A Minibinder for a DUF4440 Domain-Containing Protein

The surface covered by the binder took in two separate strand segments of the target, a DUF4440 domain-containing protein, and one face of a helix. The strands offered backbone hydrogen bonds, while the helix presented arginines among small and hydrophobic residues. The binder was a 93-residue minibinder. All structures and effects on binding described here were computed, not measured.

Target sequence: MDRGGLGFNRCDGYRRLYLSQRNSHMKRVIPYIVITVALLSFAFGQSAIQKESGNSKSEQEVRQAIGKYRAALLRRDIPAMQQIWTDDYFFVTAAGEMLTKAQHLANLKSGTTTLESINEEEELKVRIHQNTAVATSRVTIKGQYSGQQTSGQYRSIHIWVKGPTGWQLVANQLTALTPK

Starting binder sequence: DYSALEKLEIVVNSLSDEADIEIEFISDDKVLHIYTQHVTGLPKGEAAIKVDLTDTLKKLPKDVKNLILVIIVTIKGKTNYILVDPDFKPASN

Predicted starting complex, target first:
């Protein structure tokens, strides 16, 4: 029987998707998405993604840009990354490696940077400072950067700047976290 | 043939009774379609969300190839992203 790996299982005509592991140290068994929910409202209204207490328009724009960035990163969308990253973008991996835009694009093109999932462990925090935004998050990532396995939990920091075509990412850094 | 993607069950560990799901359908770096679903009534703890994409897959071009999905699940302000590549074949190395 085949409940291995990434966890596609067939069940009642439905293919079951197990994306994250609750922690186990391993269990062998079944990884699936662990989604922790912040209590907001029971109905998202017309745009839960746009209507939260305390959010500003710029903060919502940056949250949306981060979502687009993460989705594009997972699908290794080179044209999208070229638009999202500034020319002088850099990324500091959890292993301490510094990657330029060109190096990160090359890793995406070759597949040596390949992510399978990104799961937020707490709400994304966004602070707007004129046309610059600082976003921090705590995430569980599965996959690899530059050929190095990066599966684990991290604190990330993003620096975004608002340009003529919208928000662009200037810098990103991951810091590895030990499981709590 | 992508009929294996018609019916998905996304397993979550939820502390809320609601979730929002977005699925991007992508071919050759282009997003062809975005499916959305708002879910209510989730039990706390481990839950399985059923997603029926039968009609959505019929909306895609008939000759689509290299289809990839990015599944995005948001529960109470926390968002989770996962790539599903039904044609993925692990590198030999």
């Amino acid at each position: 029987m085949d409940r291995g790996g990434l966890g596609f299982n067939r069940c009642d005509g439905y293919r079951r998707l197990y994306l994250s592991q609750r922690n186990s140290h391993m269990k062998r068994v079944i990884p699936y998405i662990v989604i922790t929910v912040a209590l907001l409202s029971f109905a998202f209204g017309q745009s839960a993604i746009q209507k939260e207490s305390g959010n500003s328009k710029s903060e919502q724009e940056v949250r949306q840009a981060i979502g687009k960035y993460r989705a594009a990163l997972l699908r290794r969308d080179i044209p999208a990354m070229q638009q999202i990253w500034t020319d002088d973008y850099f990324f500091v991996t959890a292993a301490g490696e510094m990657l330029t835009k060109a190096q990160h694009l090359a890793n995406l093109k070759s597949g040596t940077t390949t992510l399978e999932s990104i799961n937020e462990e707490e709400e994304l925090k966004v602070r707007i400072h004129q046309n610059t935004a600082v976003a921090t998050s705590r995430v569980t990532i599965k996959g690899q950067y530059s050929g190095q396995q990066t599966s684990g939990q991290y604190r990330s920091i993003h620096i975004w700047v608002k340009g003529p075509t919208g928000w662009q990412l200037v810098a990103n850094q991951l810091t590895a976290l030990t499981p709590k | 043939d992508y009929s294996a993607l018609e019916k998905l069950e996304i397993v979550v560990n939820s502390l809320s009774d609601e979730a929002d799901i977005e699925i991007e359908f992508i071919s050759d770096d282009k997003v062809l379609h975005i499916y959305t679903q708002h879910v209510t009534g989730l039990p706390k703890g481990e839950a399985a969300i059923k997603v029926d994409l039968t009609d959505t897959l019929k909306k895609l071009p008939k000759d689509v190839k290299n289809l990839i999905l990015v599944i995005i699940v948001t529960i109470k302000g926390k968002t989770n992203y996962i790539l599903v590549d039904p044609d993925f074949k692990p590198a030999s190395n």

Each design carried one mutation relative to the best so far, the incumbent, and replaced it only if predicted to bind better.

The first design had isoleucine in place of Val12, a residue of binder strand 1 that rested against target Ile35. After this mutation, predicted affinity was lower. The binder could no longer be placed reliably, so crowding by the extra carbon was only a possibility.

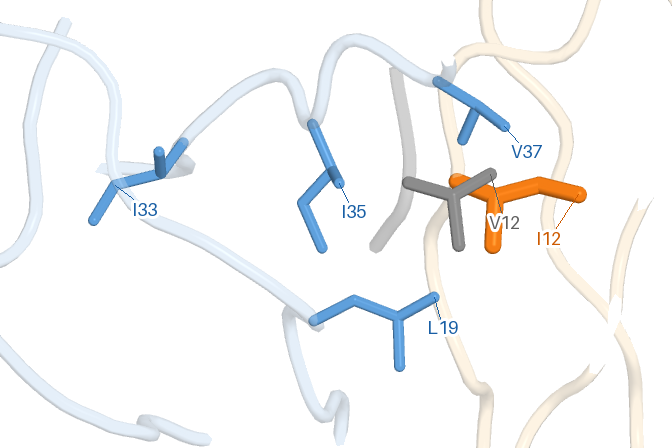
Isoleucine (orange) in place of binder Val12 (gray), with target Leu19, Ile33, Ile35 and Val37 in blue. These views use one predicted model apiece and draw its polar contacts as dashes; the text follows the consensus of the predictions, so the two can differ.

Lysine in place of Asn80 changed a strand 6 residue that touched target Ile33 and Asn119. The mutation merited attention because it impaired modelled binding. No dependable arrangement emerged; a long, charged chain may have fitted less well than a compact amide.

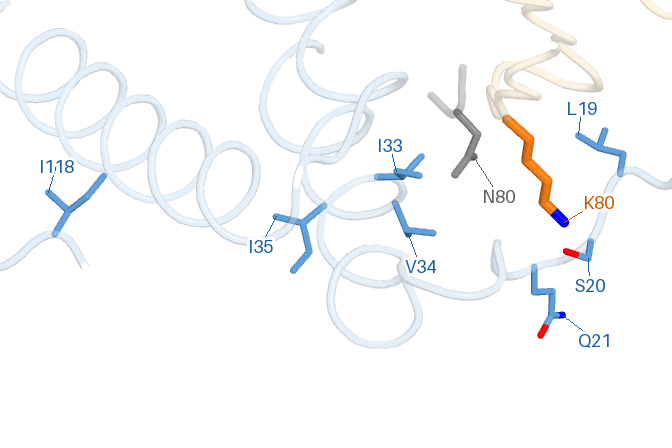
Lysine in place of binder Asn80, with target residues including Leu19, Ile33 and Ile118.

Isoleucine in place of Asp20 altered a strand 2 position with no lasting target contact. With this change, predicted binding suffered. The binder's placement became uncertain, for reasons the contacts did not reveal.

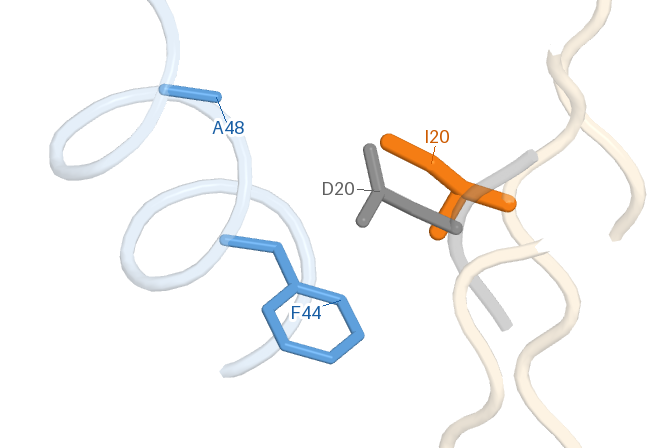
Isoleucine in place of binder Asp20, with target Phe44 and Ala48.

Next came phenylalanine in place of Tyr81. This strand 6 tyrosine lay against target Gly67, Arg70 and Ile118, and shared a backbone hydrogen bond with Ile118. In the phenylalanine variant, computed recognition of the target was poorer. The complex was ill defined, but the hydroxyl may have suited the polar surroundings of the arginine.

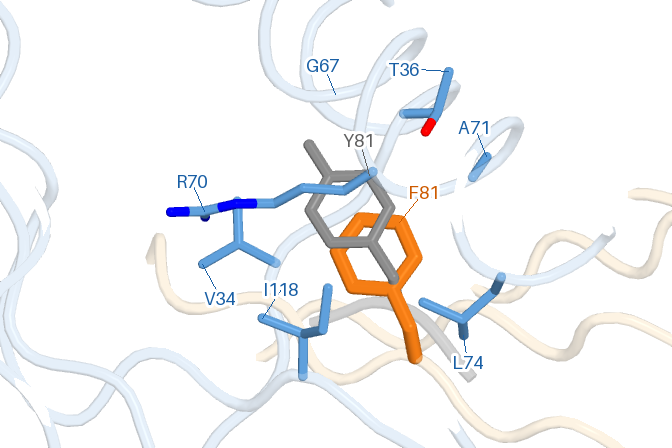
Phenylalanine in place of binder Tyr81, with target residues including Gly67, Arg70 and Ile118.

Tryptophan in place of Tyr81 offered the same target residues a larger ring. Introducing it gave looser predicted binding. No trustworthy placement resulted, perhaps because indole was the wrong shape for the space between helix and strand.

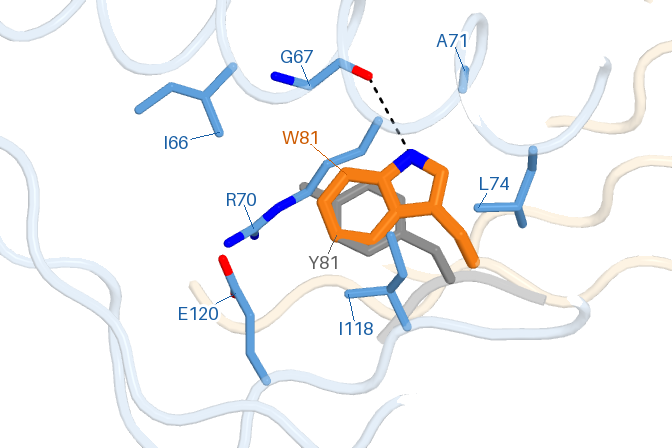
Tryptophan in place of binder Tyr81, with target residues including Gly67, Arg70, Leu74 and Ile118.

Another design had phenylalanine in place of Lys7, which in strand 1 touched target Gly13 and Tyr14 and paired with the backbone of Arg15. After the mutation, expected affinity fell. The binding geometry was again unresolved; a flexible, polar chain possibly suited this target loop better. The starting design remained the incumbent.

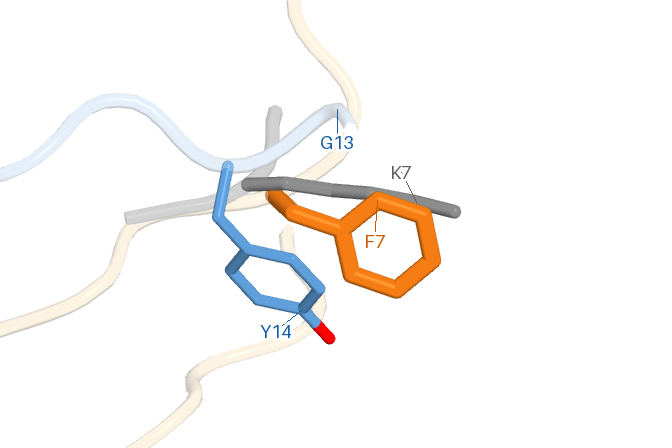
Phenylalanine in place of binder Lys7, overlaid on the earlier design's pose, with target Gly13 and Tyr14.

Glycine in place of Asp29 removed a loop side chain that only grazed target Arg76 and Asp77. This mutation deserved a look because it greatly improved predicted binding, and the design became the incumbent. The binder settled differently, with Gly29 just reaching target Arg75 and Asp77. Losing a negative charge near that aspartate may have relieved repulsion, or glycine may have let the loop turn more easily.

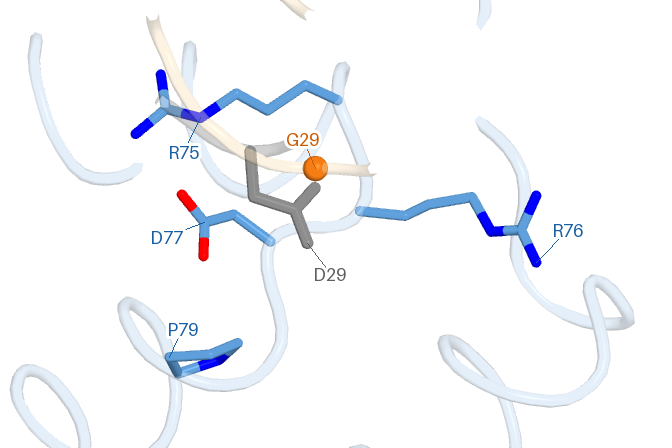
Glycine in place of binder Asp29, with target Arg75, Arg76, Asp77 and Pro79.

On this background, lysine in place of Glu9 reversed a charge in strand 1. The glutamate formed a salt bridge with target Arg16, touched Tyr14 and paired with the backbones of Arg15 and Leu17, but lay near the like-charged Asp12. As for predicted binding, it was essentially unaffected, and Glu9 stayed. In a shifted complex, the lysine touched target Tyr32 and Val34 and paired with the backbones of Ile33 and Ile35. Binder Val11 paired with target Ile35 and Val37, and binder Ile75 met target Leu39. The new strand pairing apparently compensated for the old.

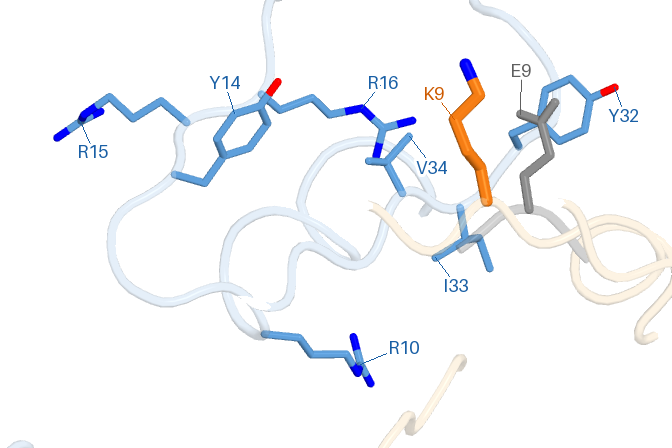
Lysine in place of binder Glu9, with target residues including Tyr14, Arg16, Tyr32 and Val34.

Valine in place of Tyr81 put a short, branched side chain where the ring had met target Gly67, Arg70 and Ile118. In this variant, modelled recognition was far poorer. The binder found no convincing position, and valine was probably too short to span the gap to the helix.

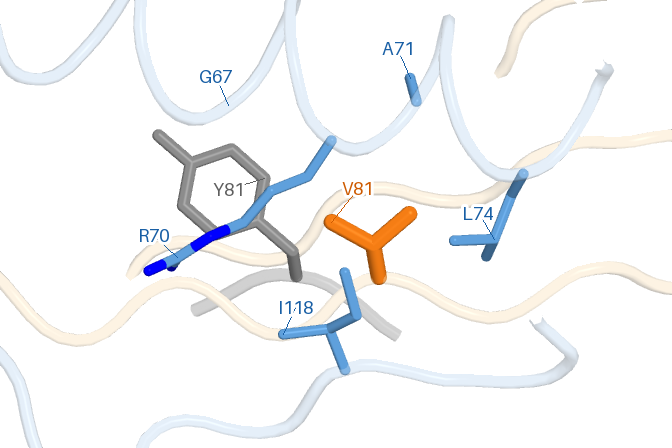
Valine in place of binder Tyr81, with target Gly67, Arg70, Ala71, Leu74 and Ile118.

Arginine in place of Ile68 changed a strand 5 residue that leaned on target Arg75. When it was introduced, predicted binding tightened, and the mutation joined Gly29 in the incumbent. Arg68 made no persistent target contact, so the contacts did not explain the gain. A charged side chain may simply have suited a partly exposed position.

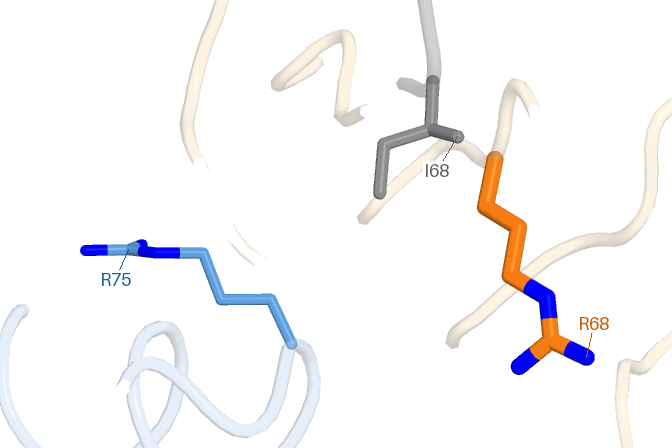
Arginine in place of binder Ile68, with target Arg75.

Asparagine in place of Lys78 shortened a strand 6 residue lying along the target's run of glutamates, Glu120 to Glu123. After this mutation, computed affinity was lower. The binder moved, and the asparagine touched only target Glu122. The acidic patch probably favored lysine's reach and positive charge.

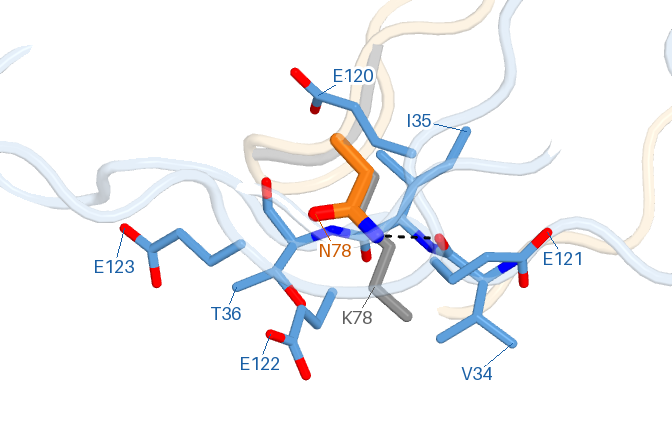
Asparagine in place of binder Lys78, with the old binder overlaid on the new pose and target residues including Glu120 to Glu123.

Asparagine in place of Ser92 concerned a loop residue near the binder's C terminus, without a regular target partner. It was instructive in that predicted binding hardly moved, and Ser92 was kept. Although the binder shifted, the asparagine also found no steady partner, consistent with a position facing solvent.

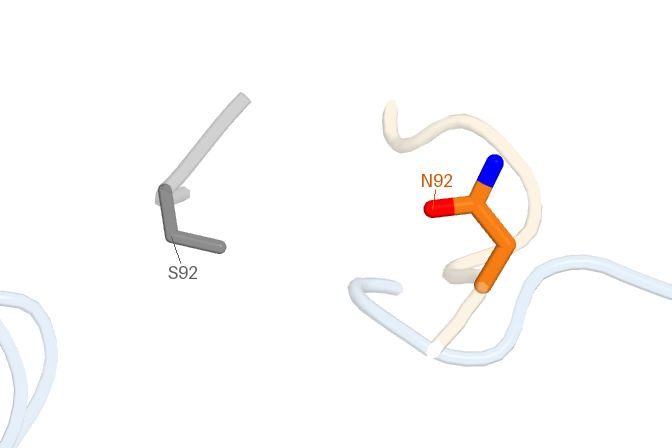
Asparagine in place of binder Ser92, with the old binder overlaid on the new pose and no target residue near enough to draw.

Valine in place of Leu83 trimmed a strand 6 residue that touched target Glu116 and hydrogen-bonded to its backbone. In this case, modelled binding suffered. Valine kept both interactions and, as the binder repositioned, it and binder Tyr81 reached target Leu74. These added contacts left the loss unexplained.

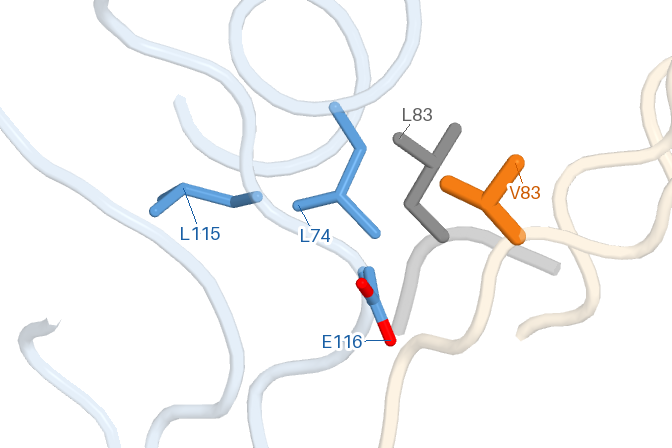
Valine in place of binder Leu83, with target Leu74, Leu115 and Glu116.

Leucine in place of Ile75 moved the branch point of a strand 5 side chain that had no stable target contact. In the leucine variant, predicted recognition was poorer. Leucine likewise made none, yet the binder shifted. The effect may have been indirect, since isoleucine favors strands more than leucine does.

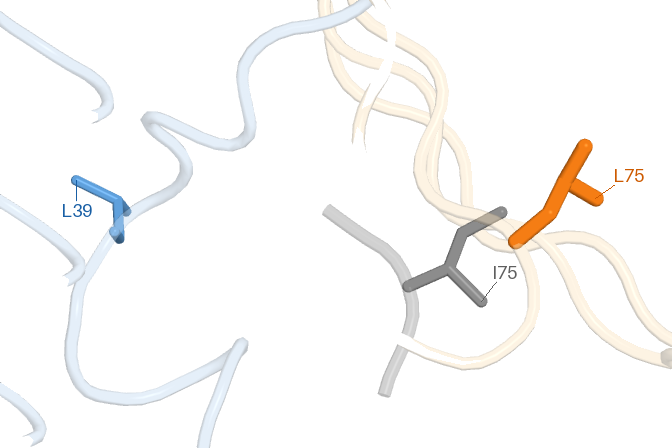
Leucine in place of binder Ile75, with target Leu39.

Glycine in place of Phe88 removed a ring from a binder loop, at a position with no consistent hold on the target. Introducing it produced tighter predicted binding, and this design became the incumbent. Gly88 only brushed target Arg15 and Leu17, but binder Asp87 gained a hydrogen bond from its backbone to that arginine, and binder Pro90 settled against that leucine. A smaller, more flexible residue probably let its neighbors approach the target.

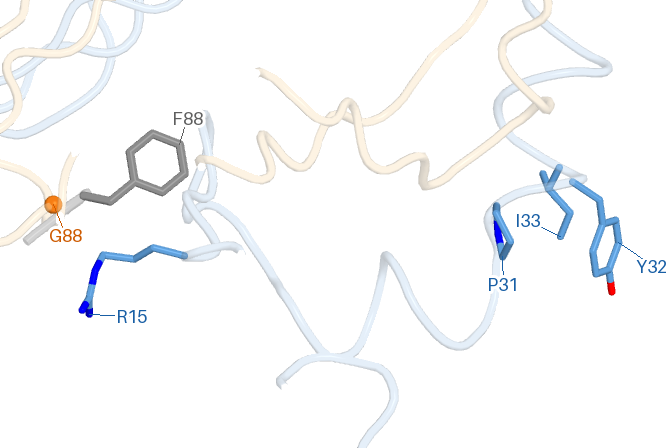
Glycine in place of binder Phe88, with target Arg15, Pro31, Tyr32 and Ile33.

Aspartate in place of Leu15 put a charge at a binder loop position that touched target Val34. After the mutation, expected affinity was about the same, and Leu15 stayed. The aspartate kept no steady contact, suggesting that the hydrophobic one had contributed little.

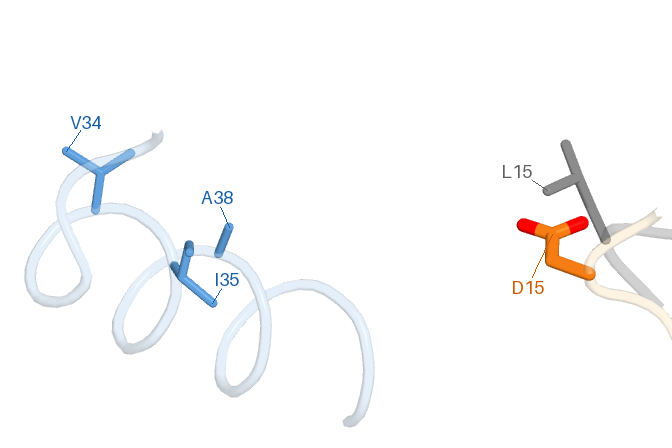
Aspartate in place of binder Leu15, with target Val34, Ile35 and Ala38.

Phenylalanine in place of Lys44 changed a binder loop residue with no sustained target contact. It was worth noting because computed binding barely changed, and the incumbent stood. The ring did not engage the target either, which probably explained the indifference.

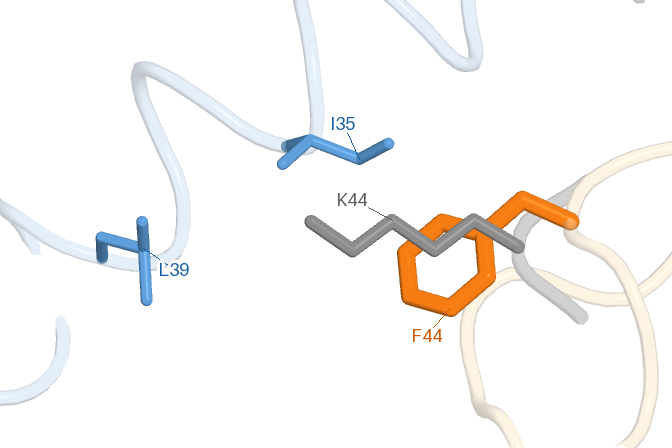
Phenylalanine in place of binder Lys44, with target Ile35 and Leu39.

The best design thus had glycine in place of Asp29, arginine in place of Ile68 and glycine in place of Phe88. It was predicted to bind far better than the start, with a confidently modelled interface.

Final binder sequence: DYSALEKLEIVVNSLSDEADIEIEFISDGKVLHIYTQHVTGLPKGEAAIKVDLTDTLKKLPKDVKNLRLVIIVTIKGKTNYILVDPDGKPASN

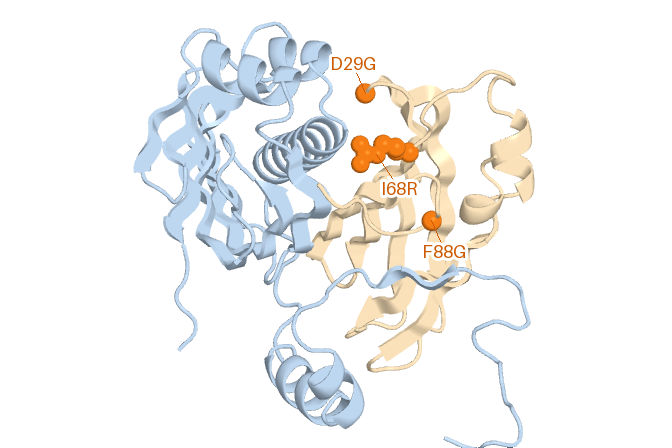
The final complex, with the target pale blue, the binder pale orange and the side chains that differ from the start as orange spheres.

The predictions favored a binder that paired with both target strand segments. Binder Lys7, Glu9 and Val11 bonded to the backbones of target Arg15, Leu17 and Leu19, while binder Thr79, Tyr81 and Leu83 bonded to those of target Glu120, Ile118 and Glu116. On strand 6, the preferred side chains were a long, positive lysine at 78 beside the target's glutamates, a compact asparagine at 80, tyrosine at 81 against the helix, and leucine at 83. On strand 1, Lys7 and Val12 outperformed their replacements, although these were tested only in the starting design, whose placement was easily unsettled. Target Arg75 was held by a salt bridge from binder Glu24, packing from Ile26 and Val31, and the backbone of Gly29.

Around this core, the predictions favored glycine at binder loop positions 29 and 88, arginine at 68, and keeping Asp20 and Ile75 despite their lack of steady target contacts. They argued against an acidic residue at 29, a bulky ring at 88, a short neutral residue at 78 and, above all, trading the tyrosine at 81 for a small side chain such as valine.